The surface in play here is a mostly helical face of a TetR/AcrR family transcriptional regulator from Enterococcus avium, and the sequence below may be only one domain of it. Regulators of this family typically bind DNA and act as repressors. The face mixes greasy and small residues (L13, A60, L61, A64, A67, I70) with acids (E9, E63, E124, E139), bases (K57, K68, R128) and an aromatic, Y132. V74 and S76 sit in loops at its edge. The binder is a 65-residue helical miniprotein. Everything below, structures and outcomes alike, is computed by a structure prediction model, and no experiment has checked it.

Target sequence: MARTKEFDEQVVLTKAMNLFWEQGYEKTSMQELVDRMGIHRRSIYDTFGDKHQLFLKSLALYEANLAKRITQRVSSDESVQGQIRRLLSITLEQDENQPAGCLIVNTASELALIDEEVSQKINEIFNRSENYIYNLLVEGQQKGEIPKTLPLKNAAHYLHTIWLGVRVDAKVATDPEKIYQSIDLVLSIIN

Starting binder: NSDEDDNEFLREVLNYGIPDDMSEKEFAQFYKILFMQFGHTDEAKKILDEAKKEFEEKQKEKRKQ

Here is the predicted structure of the unmutated complex.
């Protein structure tokens, strides 16, 4: 008979995800995770695996949460330009209770050159984000909202790169209006 | 290969991203977003279709209760 669980897995994984988001992978100790998650060290290993496996599950949870937030903030009733604007600015509109920036972008900076499995996961995440933008642009062309002459793969990569930059800038910006103005200028290339 | 890795990750996102109380409207939008991110292969389309059927079965079960 399987053991009855004493905790909600998604709740405690969220606590781990937030700690990694706050201070990064290498700086975070298993003892800090035990303290934050509020469950026994053995329960962490049994449920999530070692620190590295726990981190990978935290990335998956972060991407799932981002997808849900996109669902909430990006309406298919808006023009494709409006949808992309909402997407590029989504980090600027985070709850004050959340860490600044983006766990995915932070992870790329910390680990992509030194951890092959994480590097592979980050590359896959970036490809999916770019594909999402690409498919929005394709939909926009089909609706007559995006010029037929726009090179969609190049535009999607460009917009994705800007979105990465916004998530870094959001960590340090004292005047987020500059970032919104940059987003609006960038969007002029798809009109 | 990266398609197999994408499919495994898609299954994880679906596992964590669908709470028990998600409405049919919320699920439809979540599904569309994931389809736009992952739906370039037949395997990913199948994974998404399976998640949709599972969600629909859970909704039927709730109505019976």

The model can't place the starting binder on the target with any confidence, so its contacts can't be described. Each mutant is built on the incumbent, meaning the best design so far.

The first mutant carries N to K at position 15, in the binder's first helix. What N15 touches is unknown, for want of a reliable pose. The mutant is more likely to bind, by the model, and becomes the incumbent. K15 now forms a salt bridge with the target's E9, and that pairing of opposite charges is a plausible reason for the gain.

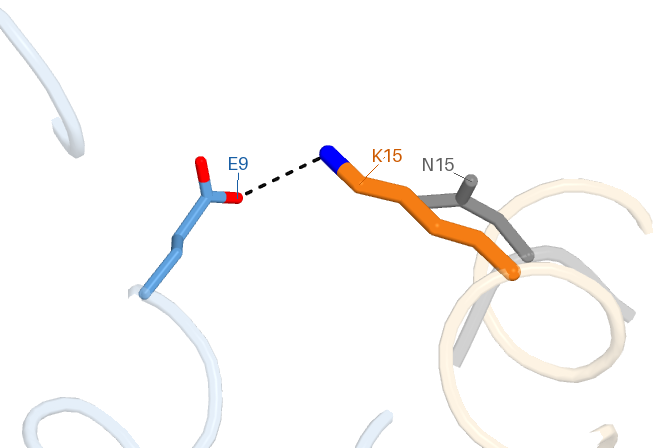
Close-up of N to K at position 15, with the old side chain in gray, the new one in orange and the target's E9 in blue. These views use one predicted model apiece and draw its polar contacts as dashes; the text counts only contacts that most of the models share.

Next come two mutations in helix 1: F to V at position 9 and K to R at position 15. F9 packs against the target's L59, A60, E63, I125 and R128, while K15 holds the salt bridge to E9. Predicted binding is about level with the incumbent, which stays. V9 keeps only E63, and R15 finds no steady partner. Binder E12 also loses a salt bridge to K57, and Y16 loses its backbone H-bond to Q10 and its packing on A60. The contacts don't explain why so much can go at so little predicted cost.

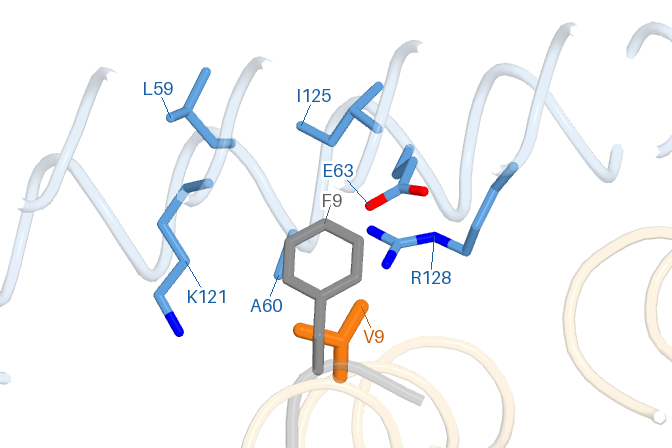
Close-up of F to V at position 9, with the target's L59, A60, E63, K121, I125 and R128.

Another mutant pairs F to Y at position 38, in helix 2, with E to K at position 54, in helix 3. F38 packs on the target's R128; E54 has no steady contact. This time predicted binding is stronger, and the double mutant is the new incumbent. Y38 still packs on R128, K54 still touches nothing steadily, and binder D5 no longer sits close to the like-charged E124. Easing that repulsion may help, but nothing here separates the two mutations.

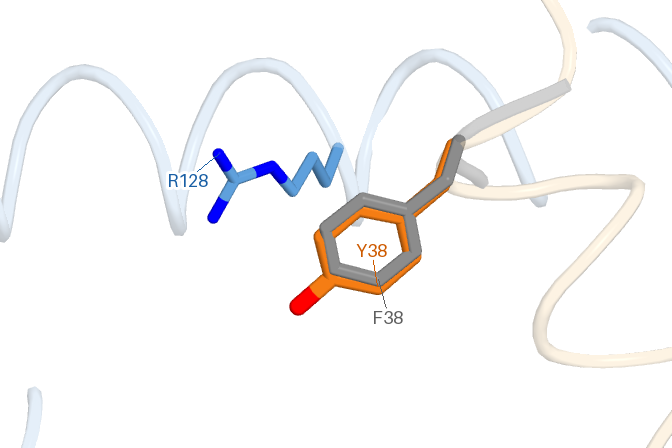
Close-up of F to Y at position 38, with the target's R128.

Now D to L at position 6, in helix 1, is combined with E to Q at position 26, in helix 2. D6 lies near the target's E124, acid facing acid, and E26 only grazes T71. By the model the mutant is far less likely to bind, so the incumbent stands. L6 packs on E124 and R128, Q26 grazes T71 much as before, and Y16 loses its packing on Q10. A greasy side chain between two charged ones is probably a poor match, though the contacts don't account for so large a drop.

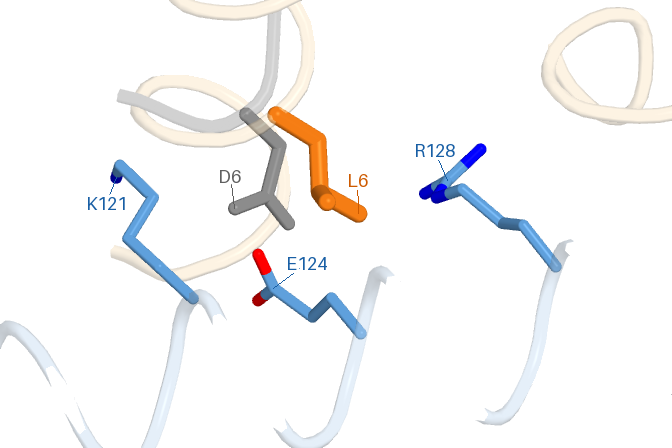
Close-up of D to L at position 6, with the target's K121, E124 and R128.

The following mutant has Y to L at position 16, in helix 1, and K to P at position 32, in helix 2. Y16 packs on the target's Q10, L13, A60 and L61, and its backbone H-bonds to Q10. K32 makes a salt bridge with E139. Predicted binding is much weaker and the incumbent is kept. No trustworthy pose remains, so there are no new contacts to read. Proline tends to break helices, which may be enough by itself; the share due to Y16 stays open.

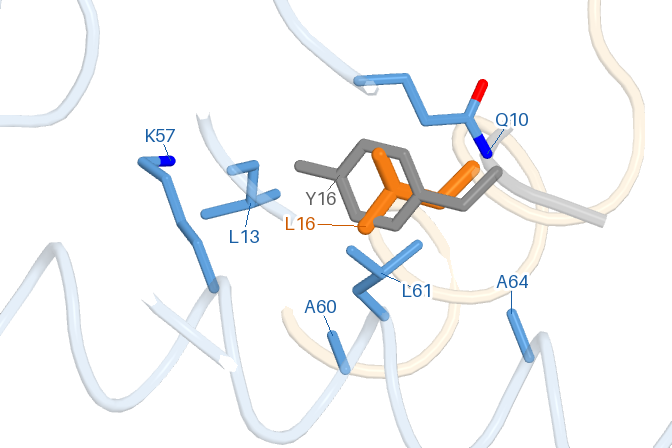
Close-up of Y to L at position 16, with the target's Q10, L13, K57, A60, L61 and A64.

D to Q at position 5 (helix 1) and I to H at position 33 (helix 2) are tried together. D5 makes a backbone H-bond to the target's K121, and I33 packs on I70, T71 and Y132. The mutant is less likely to bind, by the model, and isn't carried forward. Q5 H-bonds to Q120 instead, and H33 touches the same three residues plus A67. Binder V13 gains packing on E63, but Y16 loses Q10, K32 loses its salt bridge to E139, and M36 loses a backbone H-bond to N135. Histidine's polarity may suit this greasy patch poorly, but D5 changes too.

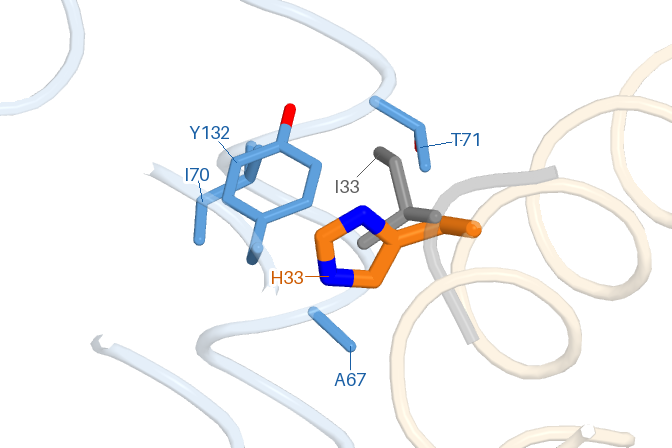
Close-up of I to H at position 33, with the target's A67, I70, T71 and Y132.

Position 33 is then changed alone, I to V, starting from the same contacts with I70, T71 and Y132. Predicted binding hardly moves, and the incumbent remains. V33 packs on A67, I70 and Y132. Both side chains are greasy and similar in size, which probably explains the tie.

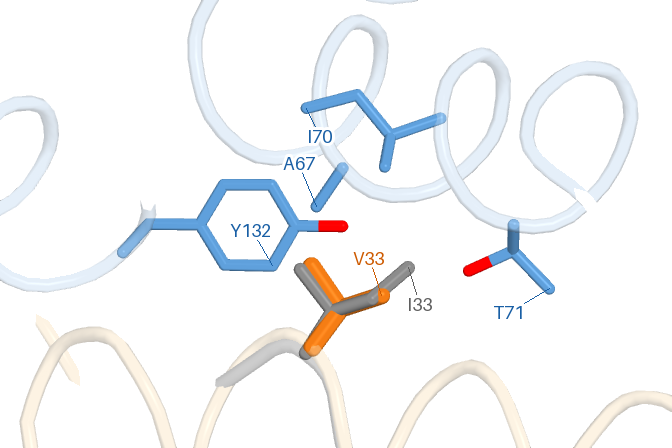
Close-up of I to V at position 33, with the target's A67, I70, T71 and Y132.

N to S at position 1 swaps one small polar residue for another in the binder's leading loop, where N1 has no steady contact. The prediction is essentially unchanged, and the incumbent stays. S1 touches nothing steadily either, so there is little for the mutation to alter.

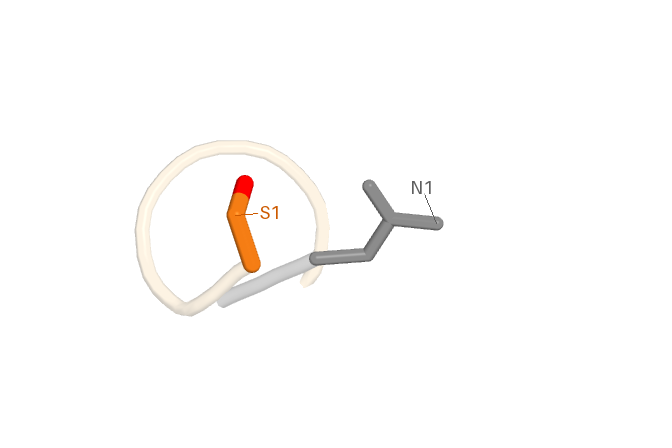
Close-up of N to S at position 1, where no target residue is close enough to be drawn.

K to R at position 32 is a single mutation in helix 2, where K32 pairs with the target's E139. The mutant is predicted to bind more strongly and takes over as the incumbent. R32 keeps the salt bridge, and the side chain of binder Q29 gains an H-bond to the backbone of V74. Arginine carries the same positive charge and has more H-bonding groups, which may favor it here.

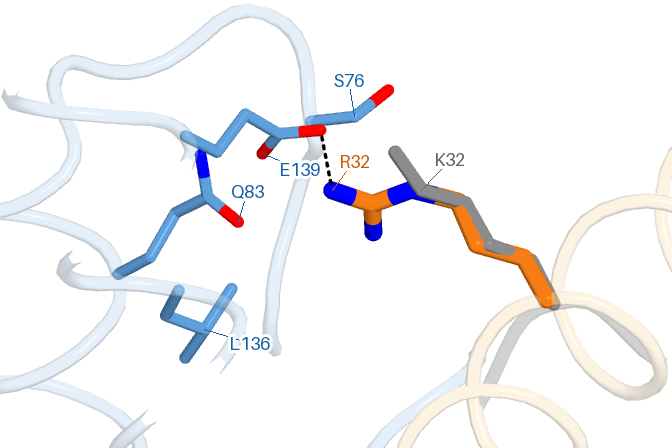
Close-up of K to R at position 32, with the target's S76, Q83, L136 and E139.

Two neighbors in helix 2 change next: R to E at position 32 and I to D at position 33. R32 holds E139, and I33 packs on I70, T71 and Y132. The mutant is far less likely to bind, by the model, and is dropped. With no reliable pose, the contacts are lost from view. E32 would put an acid opposite the acidic E139, and D33 would put a charge on a greasy patch, so either could plausibly do harm.

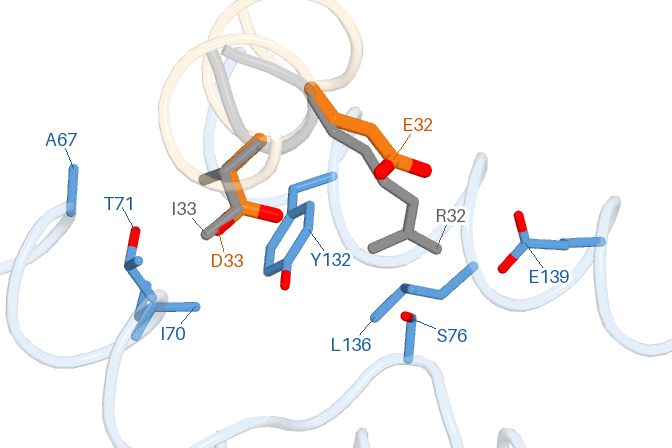
Close-up of R to E at position 32 and I to D at position 33, laid onto the earlier design's pose, with the target's A67, I70, T71, S76, Y132, L136 and E139.

K to P at position 15 (helix 1) goes together with F to Q at position 30 (helix 2). K15 has its salt bridge to the target's E9, and F30 packs on A67 and K68. Predicted binding drops sharply, and the incumbent holds. Again the model gives no dependable pose. A helix-breaking proline is a likely culprit, and losing F30's aromatic ring may add to it; the pair can't be split.

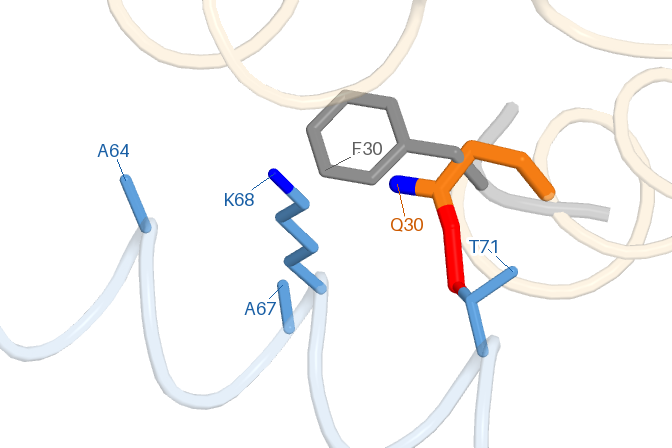
Close-up of F to Q at position 30, with the target's A64, A67, K68 and T71.

The next double mutant has F to N at position 9 and I to V at position 33. F9 packs on the target's L59, A60, E63, K121 and I125, and I33 on I70, T71 and Y132. By the model this mutant is more likely to bind, and it becomes the incumbent. N9 H-bonds to E63, and V33 keeps I70 and Y132. Binder D5 gains an H-bond to Q120 but again sits near E124. E12 trades its salt bridge with K57 for packing on A60, while D6 loses packing on E124 and V13 loses A60. Since I to V alone was neutral in an earlier incumbent, N9 may account for much of the gain, perhaps because a polar side chain suits E63.

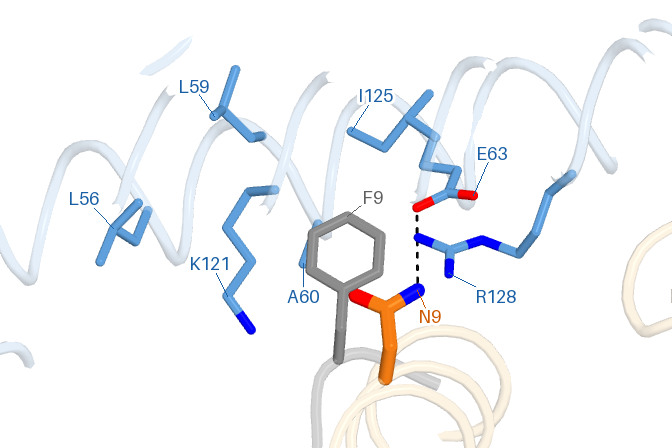
Close-up of F to N at position 9, with the target's L56, L59, A60, E63, K121, I125 and R128.

Y to D at position 16 is tested alone. Y16 packs on the target's Q10, L13, A60 and L61 and makes its backbone H-bond to Q10. Predicted binding is weaker, so the incumbent stays. D16 has only a marginal touch on Q10. Elsewhere G17 gains a backbone H-bond to K68, and R32 gains packing on S76 and an H-bond to Q83, while E12 loses A60, V13 loses E63 and M36 loses E139. A small charged side chain likely can't replace a broad aromatic one beside L13, A60 and L61.

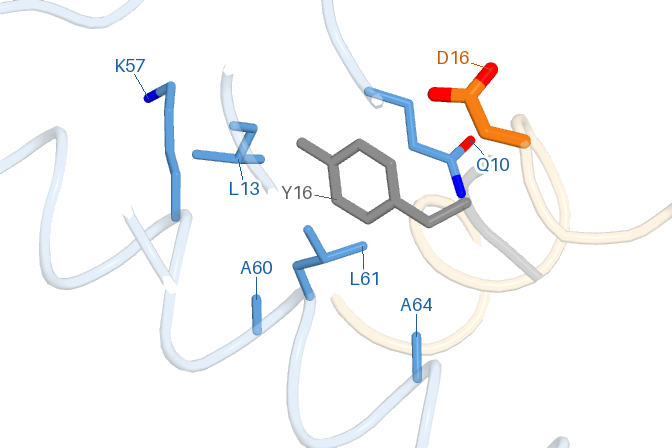
Close-up of Y to D at position 16, with the target's Q10, L13, K57, A60, L61 and A64.

V to I at position 13, in helix 1, lengthens a side chain that packs on the target's E63 and A64. The model sees no real difference, and the incumbent is unchanged. I13 adds A60 to those two contacts, and Q29 gains an H-bond to S76. Both versions are greasy, and the extra contacts bring no visible benefit.

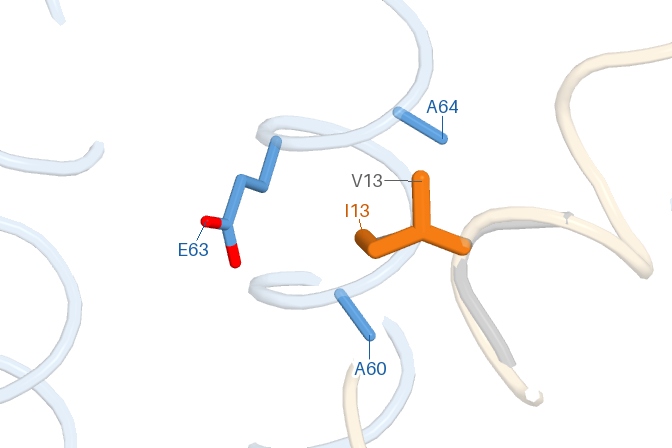
Close-up of V to I at position 13, with the target's A60, E63 and A64.

E to R at position 12 (helix 1) is paired with R to G at position 32 (helix 2). E12 packs on the target's A60, and R32 holds the salt bridge to E139. The mutant is far less likely to bind, by the model, and is set aside. No confident pose survives. Glycine removes the charge that pairs with E139, and R12 may repel nearby K57; which matters more is unresolved.

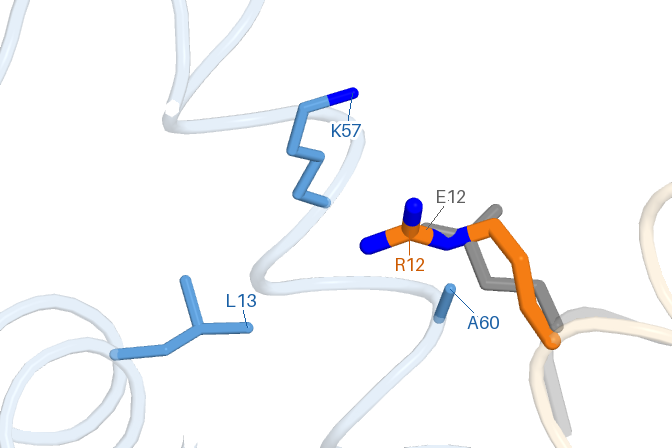
Close-up of E to R at position 12, laid onto the earlier design's pose, with the target's L13, K57 and A60.

The best design overall is therefore the mutant that brought in N9 and V33, which also carries K15, R32, Y38 and K54. Its predicted binding is far stronger than the starting binder's, and its modelled interface is confident.

Best design: NSDEDDNENLREVLKYGIPDDMSEKEFAQFYRVLFMQYGHTDEAKKILDEAKKKFEEKQKEKRKQ

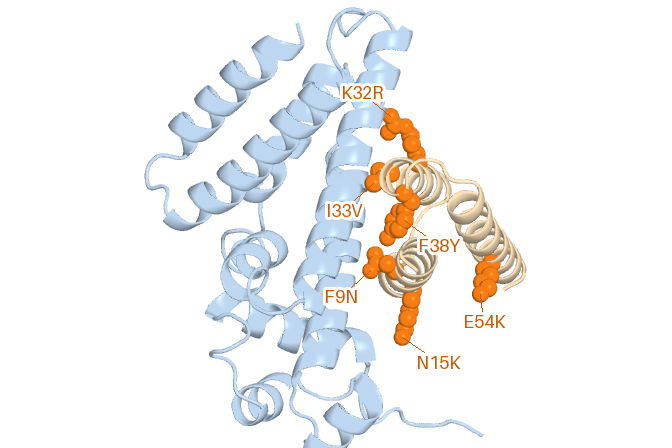
The whole complex, with the target in pale blue, the binder in pale orange and the side chains that differ from the start shown as orange spheres.

So what does this target want from a binder? The predictions favor two helices that match its greasy patches and its charges separately. On helix 1, keep Y16: it covers L13, A60 and L61, and aspartate alone weakens the prediction. V or I both serve at position 13. Position 9 is tolerant, with asparagine looking best, though it arrived with V33. K15 suits E9; arginine there, tested alongside V9, is no better. Keep the acids at 6 and 12, with some doubt, since each was replaced only as part of a pair.

On helix 2, position 32 needs a positive charge facing E139, and arginine is predicted to beat lysine. Position 33 wants a modest greasy side chain, V or I, against I70 and Y132; histidine and aspartate both came with weaker predictions, but never alone. F30, over A67 and K68, and an aromatic at 38, by R128, look worth keeping on thinner evidence. M36 and Q37 also make several modelled contacts, with Y132 among them, but neither has been varied.

What to avoid is proline within either helix, an acid facing E139, and polar or charged groups on the greasy patches.